The binder covers a surface of a PaaI family thioesterase from Campylobacterales made up of an exposed strand edge, the helices beside it and several loops. The starting design, a 94-residue minibinder, pairs its first strand with that edge and lays its sixth strand against the helices. All structures and binding outcomes here are a model's predictions, not measurements.

Target sequence: MERETETVTLAEEDTHHLEETLHTHLQIQRNHSYEILTLENGHARVRMQTKLSEQIDESAYIYEASLFSCANFCAVASVNEKDSHLISARIDFLDPVRVEDESVLFEATATTTSSGKKHIDVVGTVRGIVVFESSFVTIKLDNRSLLKED

Starting binder: RRRDYRRTLNIDFAPLFDDDDDDDEDEIDFDGERRYLPVSAKETRDGETTDVTGVQYSLTKLGDGLYRISFTFFDADDNEVSRFSFLFEFPYNS

Computed backbone of the complex, before any changes:
């Protein structure tokens, strides 16, 4: 059995204040028009509008880097910790996204490993169809000893 | 939409933050100092999987703690096959 995640429209006006609860990556937030729909401990949902993507090519496909940029933001937002840094990523581009798709919804789920690192899974959908998947690992900078033990 | 395409990237960013030598000269350079990150890429198209073997990257400082990292991937004949860039923030000081 397979089920795609459905986008549920909430009272969108009530979600605008979620940006005030973000404690990290504020410069990326300021440089992109990402819409935060959910921001909870270990969970985030962020919408990217395709018309605002900075890397639309001539065939009306958005560049894959735009998908990654929003997914990465969604992942770090789900952790929402100062000094949090991306140390590795696996990214799967599964289906091209076009400007006419209008938006991509990213949903991140974060867990803490036994080593204290965070693992974040992000799924990107267009109208419930998965177009992007990624896994991120983040660490707080004051845990640099964890980097050297690998 | 077809589901016969997949491109997978694996990127290890740890070398940007960890250095076993003296670290006064190995800080992130602006505008394209060549450094090698462990990156692998595979592309599957119409049932055919190919490896993307060559990579170069550049890191551009855009502001206090804000950078753009860019990857350019090459095939075995030095033809550019893809380009990938994104904003990278070092929030320790932001």
């Amino acid at each position: 059995m397979e089920r795609e995640t459905e986008t549920v429209t909430l009272a969108e006006e009530d979600t605008h204040h979620l940006e005030e609860t973000l404690h990290t990556h504020l410069q990326i937030q300021r440089n992109h028009s990402y819409e935060i729909l959910t921001l909870e401990n270990g969970h985030a949902r962020v919408r990217m509008q395709t018309k605002l993507s900075e890397q639309i090519d001539e065939s009306a496909y958005i560049y894959e880097a735009s998908l990654f940029s929003c997914a990465n933001f969604c992942a770090v937002a789900s952790v929402n910790e100062k000094d949090s840094h991306l140390i590795s990523a696996r990214i799967d581009f599964l289906d091209p996204v076009r400007v006419e798709d209008e938006s991509v919804l990213f949903e991140a789920t974060a867990t803490t490993t036994s080593s204290g690192k965070k693992h974040i899974d992000v799924v990107g959908t267009v109208r419930g169809i998965v177009v992007f998947e990624s896994s991120f690992v983040t660490i707080k900078l004051d845990n640099r000893s964890l980097l050297k033990e690998d | 939409r077809r589901r016969d395409y997949r491109r997978t990237l694996n990127i290890d960013f740890a070398p940007l933050f960890d250095d076993d030598d003296d670290d006064d000269e190995d800080e992130i350079d602006f505008d394209g100092e060549r450094r090698y990150l462990p990156v692998s890429a595979k592309e599957t198209r119409d049932g055919e999987t190919t490896d993307v073997t060559g990579v170069q990257y550049s890191l551009t400082k855009l502001g206090d703690g804000l950078y753009r990292i860019s990857f350019t991937f090459f095939d075995a004949d030095d033809n550019e096959v893809s380009r990938f860039s994104f904003l990278f923030e070092f929030p320790y000081n932001s």

Is the variant with L9I and E27P a better binder than the starting design? Yes, it is predicted to be, and it becomes the working design. In the binder's first strand, I9 keeps leucine's backbone hydrogen bond and packing with target I91 but loses contact with target F93. Loop position 27 makes no steady contact before or after. The contacts do not explain the gain. Isoleucine suits strands and proline stiffens loops, so either might help.

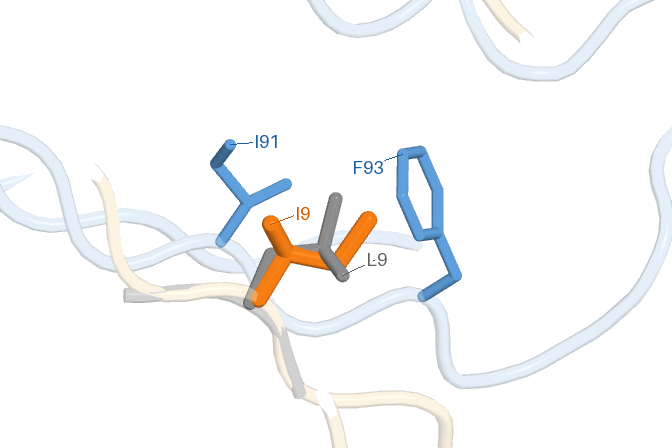
L9I beside target I91 and F93, with the old side chain in gray, the new one in orange and target residues in blue. Throughout, dashed lines are the polar contacts of just the one model drawn; only those that persist from model to model count as bonds in the text.

What happens to affinity when R7M and E48K are introduced? Predicted affinity falls, and both are dropped. In the first strand, M7 keeps the backbone hydrogen bond and packing with target F93, but being neutral it cannot form arginine's salt bridge to target E64. Position 48, in the third strand, has no steady target contact either way. The lost bridge may matter, though this pair cannot establish that.

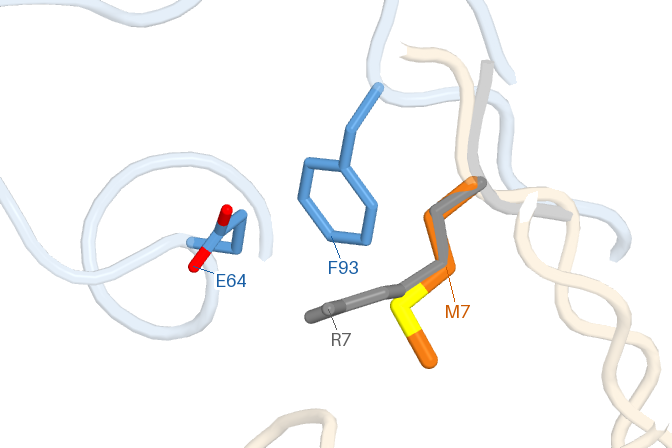
R7M with target E64 and F93.

What does R7M do to affinity when paired with D18N? The pair lowers it in the model, so the working design stands. M7 again holds target F93 and gives up E64. Loop residue 18 only grazes the target, at K148 before and R144 after, while binder R1 loses its salt bridge to target D95. The lost charge pairs could contribute, but neither substitution is tested alone.

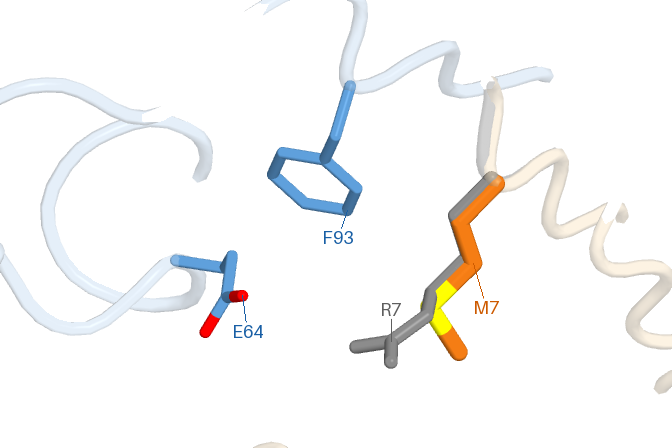
R7M with target E64 and F93.

Does the Y57V variant retain, exceed or fall short of the working design's binding? It is predicted to exceed it, and V57 is carried forward. Neither side chain at this fourth-strand position contacts the target steadily. Elsewhere, binder R6 gains a salt bridge to target E133, and binder F71 packs against target F68 as binder F84 leaves it. Valine favors strands, so the benefit may come indirectly, through how the binder's sheet settles.

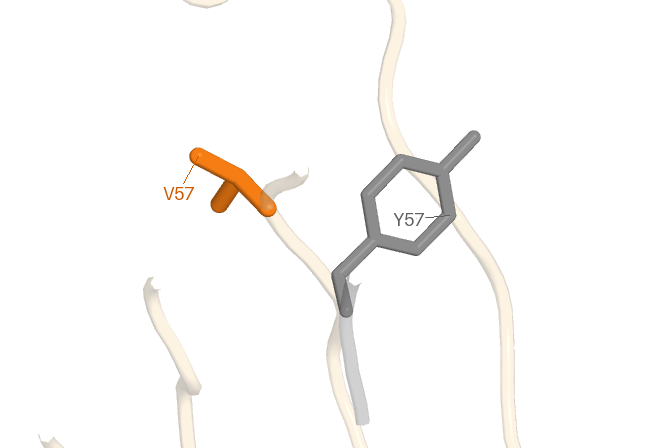
Y57V, with the old binder laid onto the new pose and no target residue close enough to draw.

Do R7M, F84M and F88K together make a better binder? Yes, by prediction, and all three enter the working design. M7 once more gives up the bridge to target E64. In the sixth strand, flexible M84 keeps phenylalanine's packing on target Y63 and A65 and adds E64. K88 still packs on target N72 and L86 and adds hydrogen bonds to H25 and N72, which phenylalanine's ring cannot make. The credit cannot be divided, but the salt bridge at position 7 is evidently dispensable in this combination.

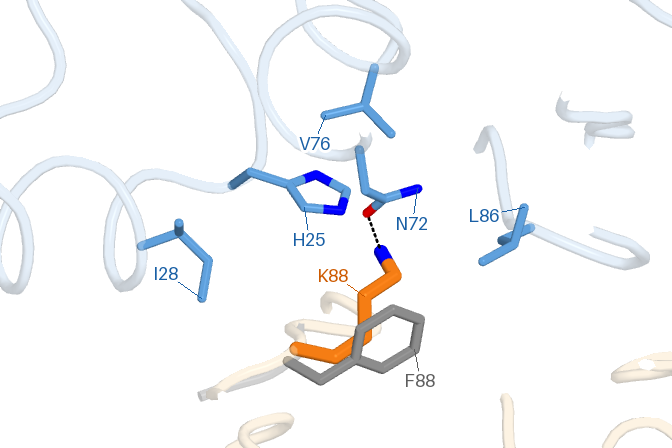
F88K among target H25, I28, N72, V76 and L86.

What happens to affinity with I11G? Predicted affinity falls sharply, and I11 stays. This first-strand residue forms a backbone hydrogen bond with target A89, and with glycine there the model cannot place the binder reliably. Glycine could make the same bond, so its flexibility or missing bulk probably undermines the strand.

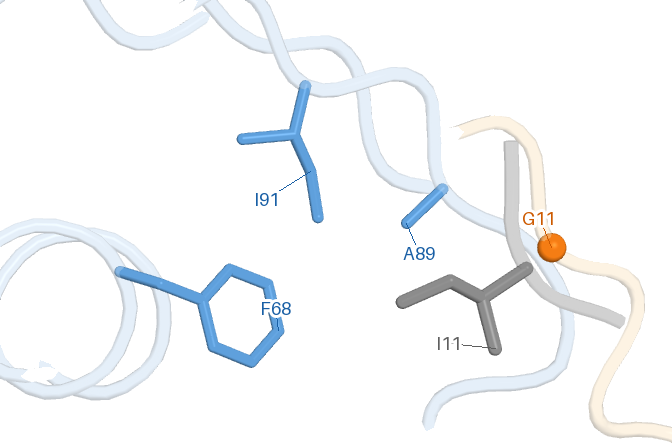
I11G near target F68, A89 and I91.

What does K88V do to affinity? It lowers the predicted affinity and is set aside. Short, nonpolar valine only brushes target I28 and N72, losing lysine's hydrogen bonds to H25 and N72 and its packing on L86. This partly polar site appears to call for a longer side chain.

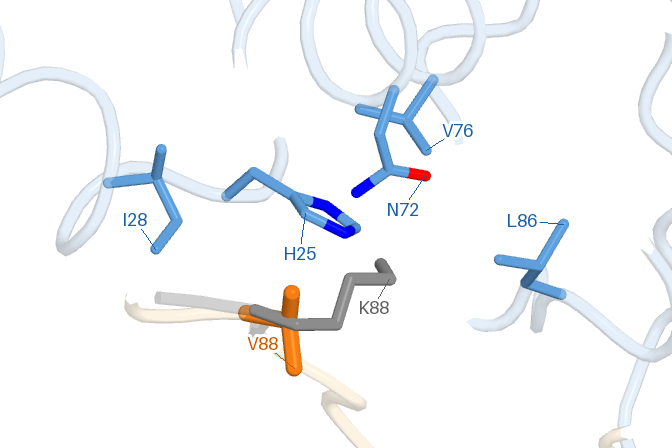
K88V among target H25, I28, N72, V76 and L86.

Does the K88E variant match, exceed or fall short of the working design? It falls short in the prediction, so K88 remains. Glutamate still hydrogen-bonds to target H25 and N72 but no longer packs on N72 or L86. Hydrogen bonds alone thus seem insufficient, and lysine's long hydrocarbon stem, and perhaps its positive charge, may count too.

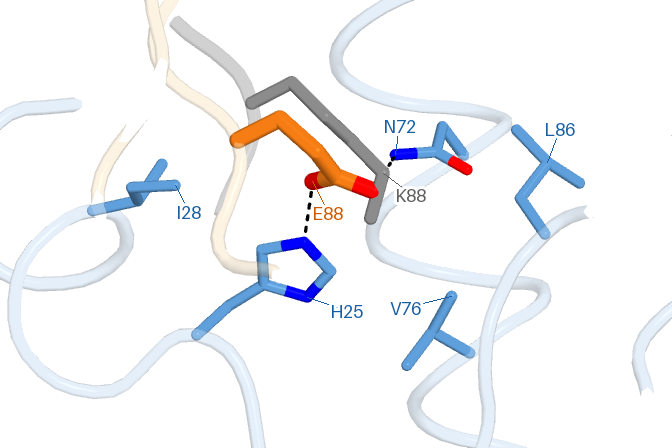
K88E among target H25, I28, N72, V76 and L86.

Is the variant with Q56D and S94N a better binder? No, it is predicted to be far poorer and is discarded. Neither position, in the fourth strand and at the chain's end, contacts the target steadily before or after. The binder loses R6's bridge to target E133 and F71's packing on target F68. Aspartate is a poor strand former and might disturb the sheet, but the contacts leave the size of the drop unexplained.

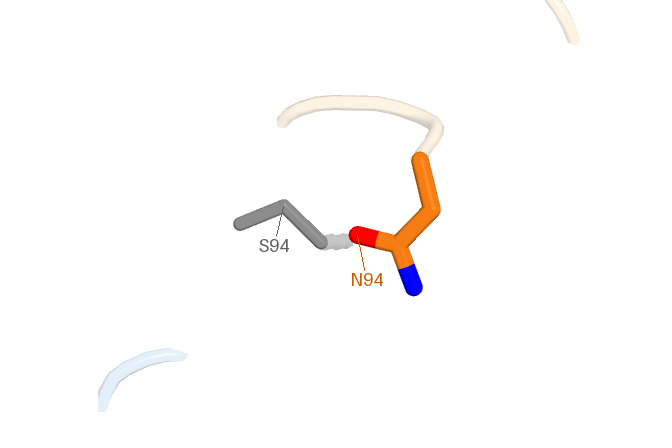
S94N, with no target residue close enough to draw.

What happens to affinity when I9L and R34I are introduced? Computed affinity drops steeply, and neither is kept. L9 preserves the backbone bond to target I91, and loop position 34 makes no steady contact either way. Contacts rearrange near the binder's N-terminus, where R6 stops packing on target D92, but they give no clear cause.

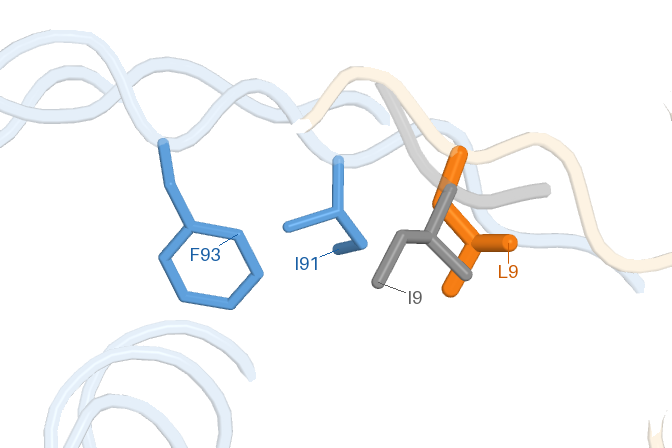
I9L beside target I91 and F93.

What does D64K do to affinity? Nothing meaningful: predicted affinity holds steady, and the working design keeps D64. This binder loop residue hydrogen-bonds to target Q27 through its backbone in both versions, which probably explains why reversing its charge matters so little.

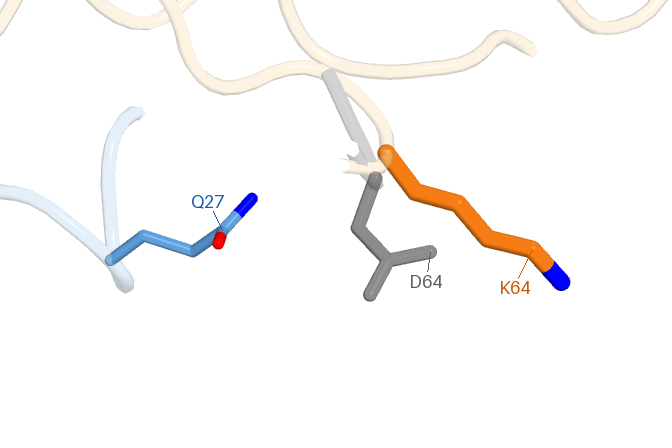
D64K next to target Q27.

Does the F86W variant retain, exceed or fall short of the working design's binding? It is predicted to fall short, so F86 stays. In the sixth strand, phenylalanine packs on target A65, F68 and S69. Tryptophan keeps A65 and S69, adds H32 and S66 and hydrogen-bonds to H32, but loses F68. The smaller ring may fit this helix better, with its aromatic contact worth more than the additions.

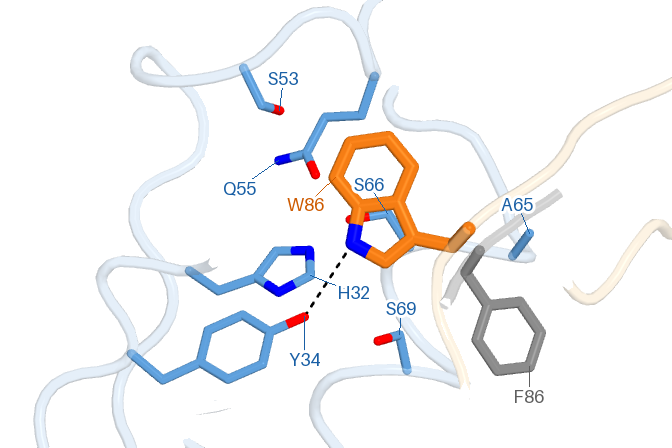
F86W among target residues including H32, A65, S66 and S69.

Do I9L, G63E and S85R together make a better binder? No, the model rates the variant poorer, and it is not adopted. L9 keeps the backbone bond to target I91 and packs on I91 and F93. E63, ending the fourth strand, grazes target Q27, where glycine had no steady contact. In the sixth strand, R85 loses serine's backbone bond to target Q55 and merely skims E54. Binder D64 and K88 also lose hydrogen bonds to target Q27 and H25, and any of these losses could contribute.

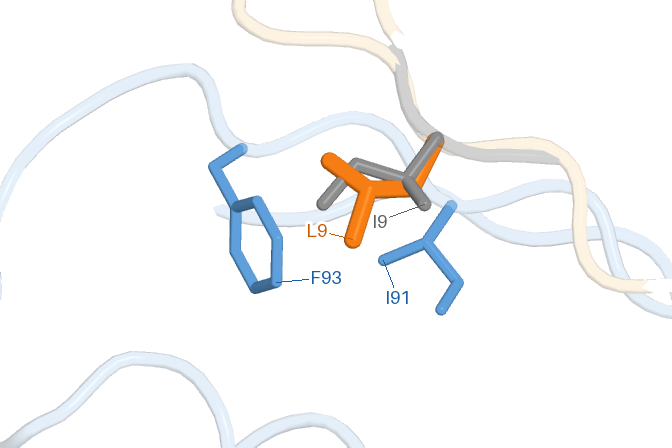
I9L beside target I91 and F93.

What happens to affinity with just I9L and G63E? Predicted affinity again falls, leaving the working design unchanged, so S85R is not needed for a loss. L9 and E63 make the same contacts as in the previous variant, and binder R6 loses its salt bridge to target D92. Leucine may suit the strand less well, or position 63 may need glycine's backbone freedom.

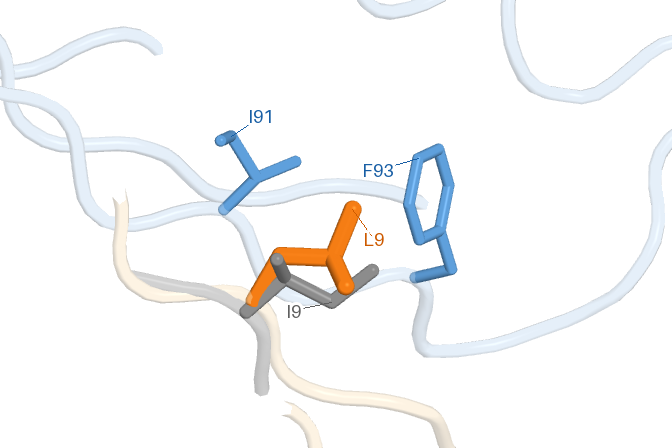
I9L beside target I91 and F93.

What do I9L and E43L do to affinity? They lower it greatly in the prediction, and both are rejected. L9 keeps the backbone bond to target I91 and packs against it, while position 43, in the second strand, has no steady contact either way. The binder shifts on the target, and its R1 and R6 stop packing on target D95 and D92. Every variant restoring L9 fares worse, though always alongside another substitution.

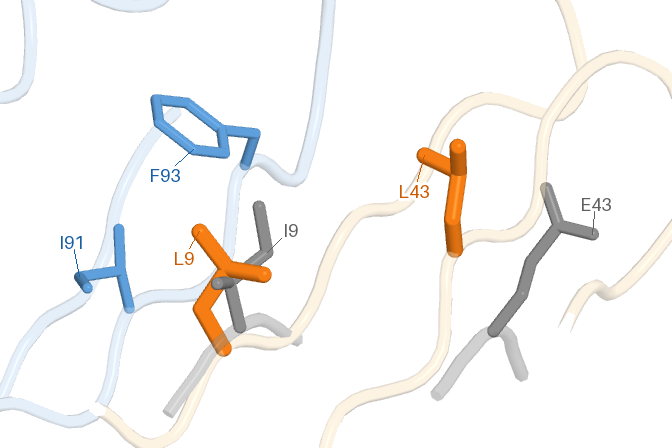
I9L and E43L, with target I91 and F93.

The best design overall carries R7M, L9I, E27P, Y57V, F84M and F88K. It is predicted to bind far better than the starting design, with a confidently modelled interface.

Final binder: RRRDYRMTINIDFAPLFDDDDDDDEDPIDFDGERRYLPVSAKETRDGETTDVTGVQVSLTKLGDGLYRISFTFFDADDNEVSRMSFLKEFPYNS

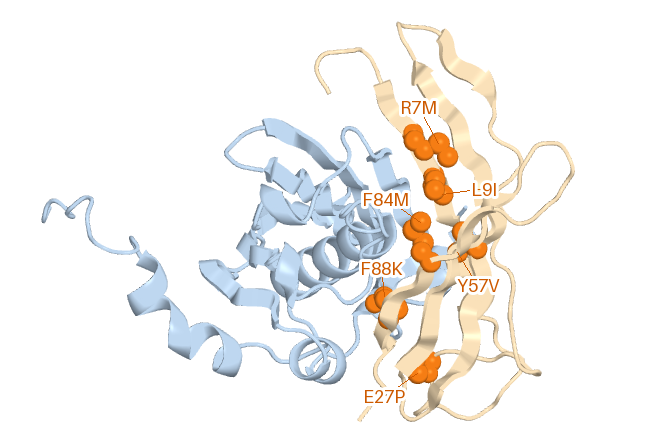
The final complex, with the target pale blue, the binder pale orange and side chains that differ from the start as orange spheres.

What does this target want from a binder? The predictions favor a firm first strand, with binder positions 7, 9 and 11 pairing with the backbones of target F93, I91 and A89. Isoleucine is favored at 11 and, less certainly, at 9. Binder R6 bridges to target D92 and E133, and F13 and F17 pack around target I87, though none of these three is varied.

Along the sixth strand, the predictions favor phenylalanine at 86, against target F68, and lysine at 88, which both packs and hydrogen-bonds in the site formed by target H25, N72 and L86. Methionine is accommodated at 7 and 84, and position 64 takes either charge.

They weigh against glycine at 11, tryptophan at 86, and valine or glutamate at 88. They also discourage treating positions outside the interface as free to change, since valine at 57 improves predicted binding without steadily touching the target, while Q56D with S94N sharply weakens it.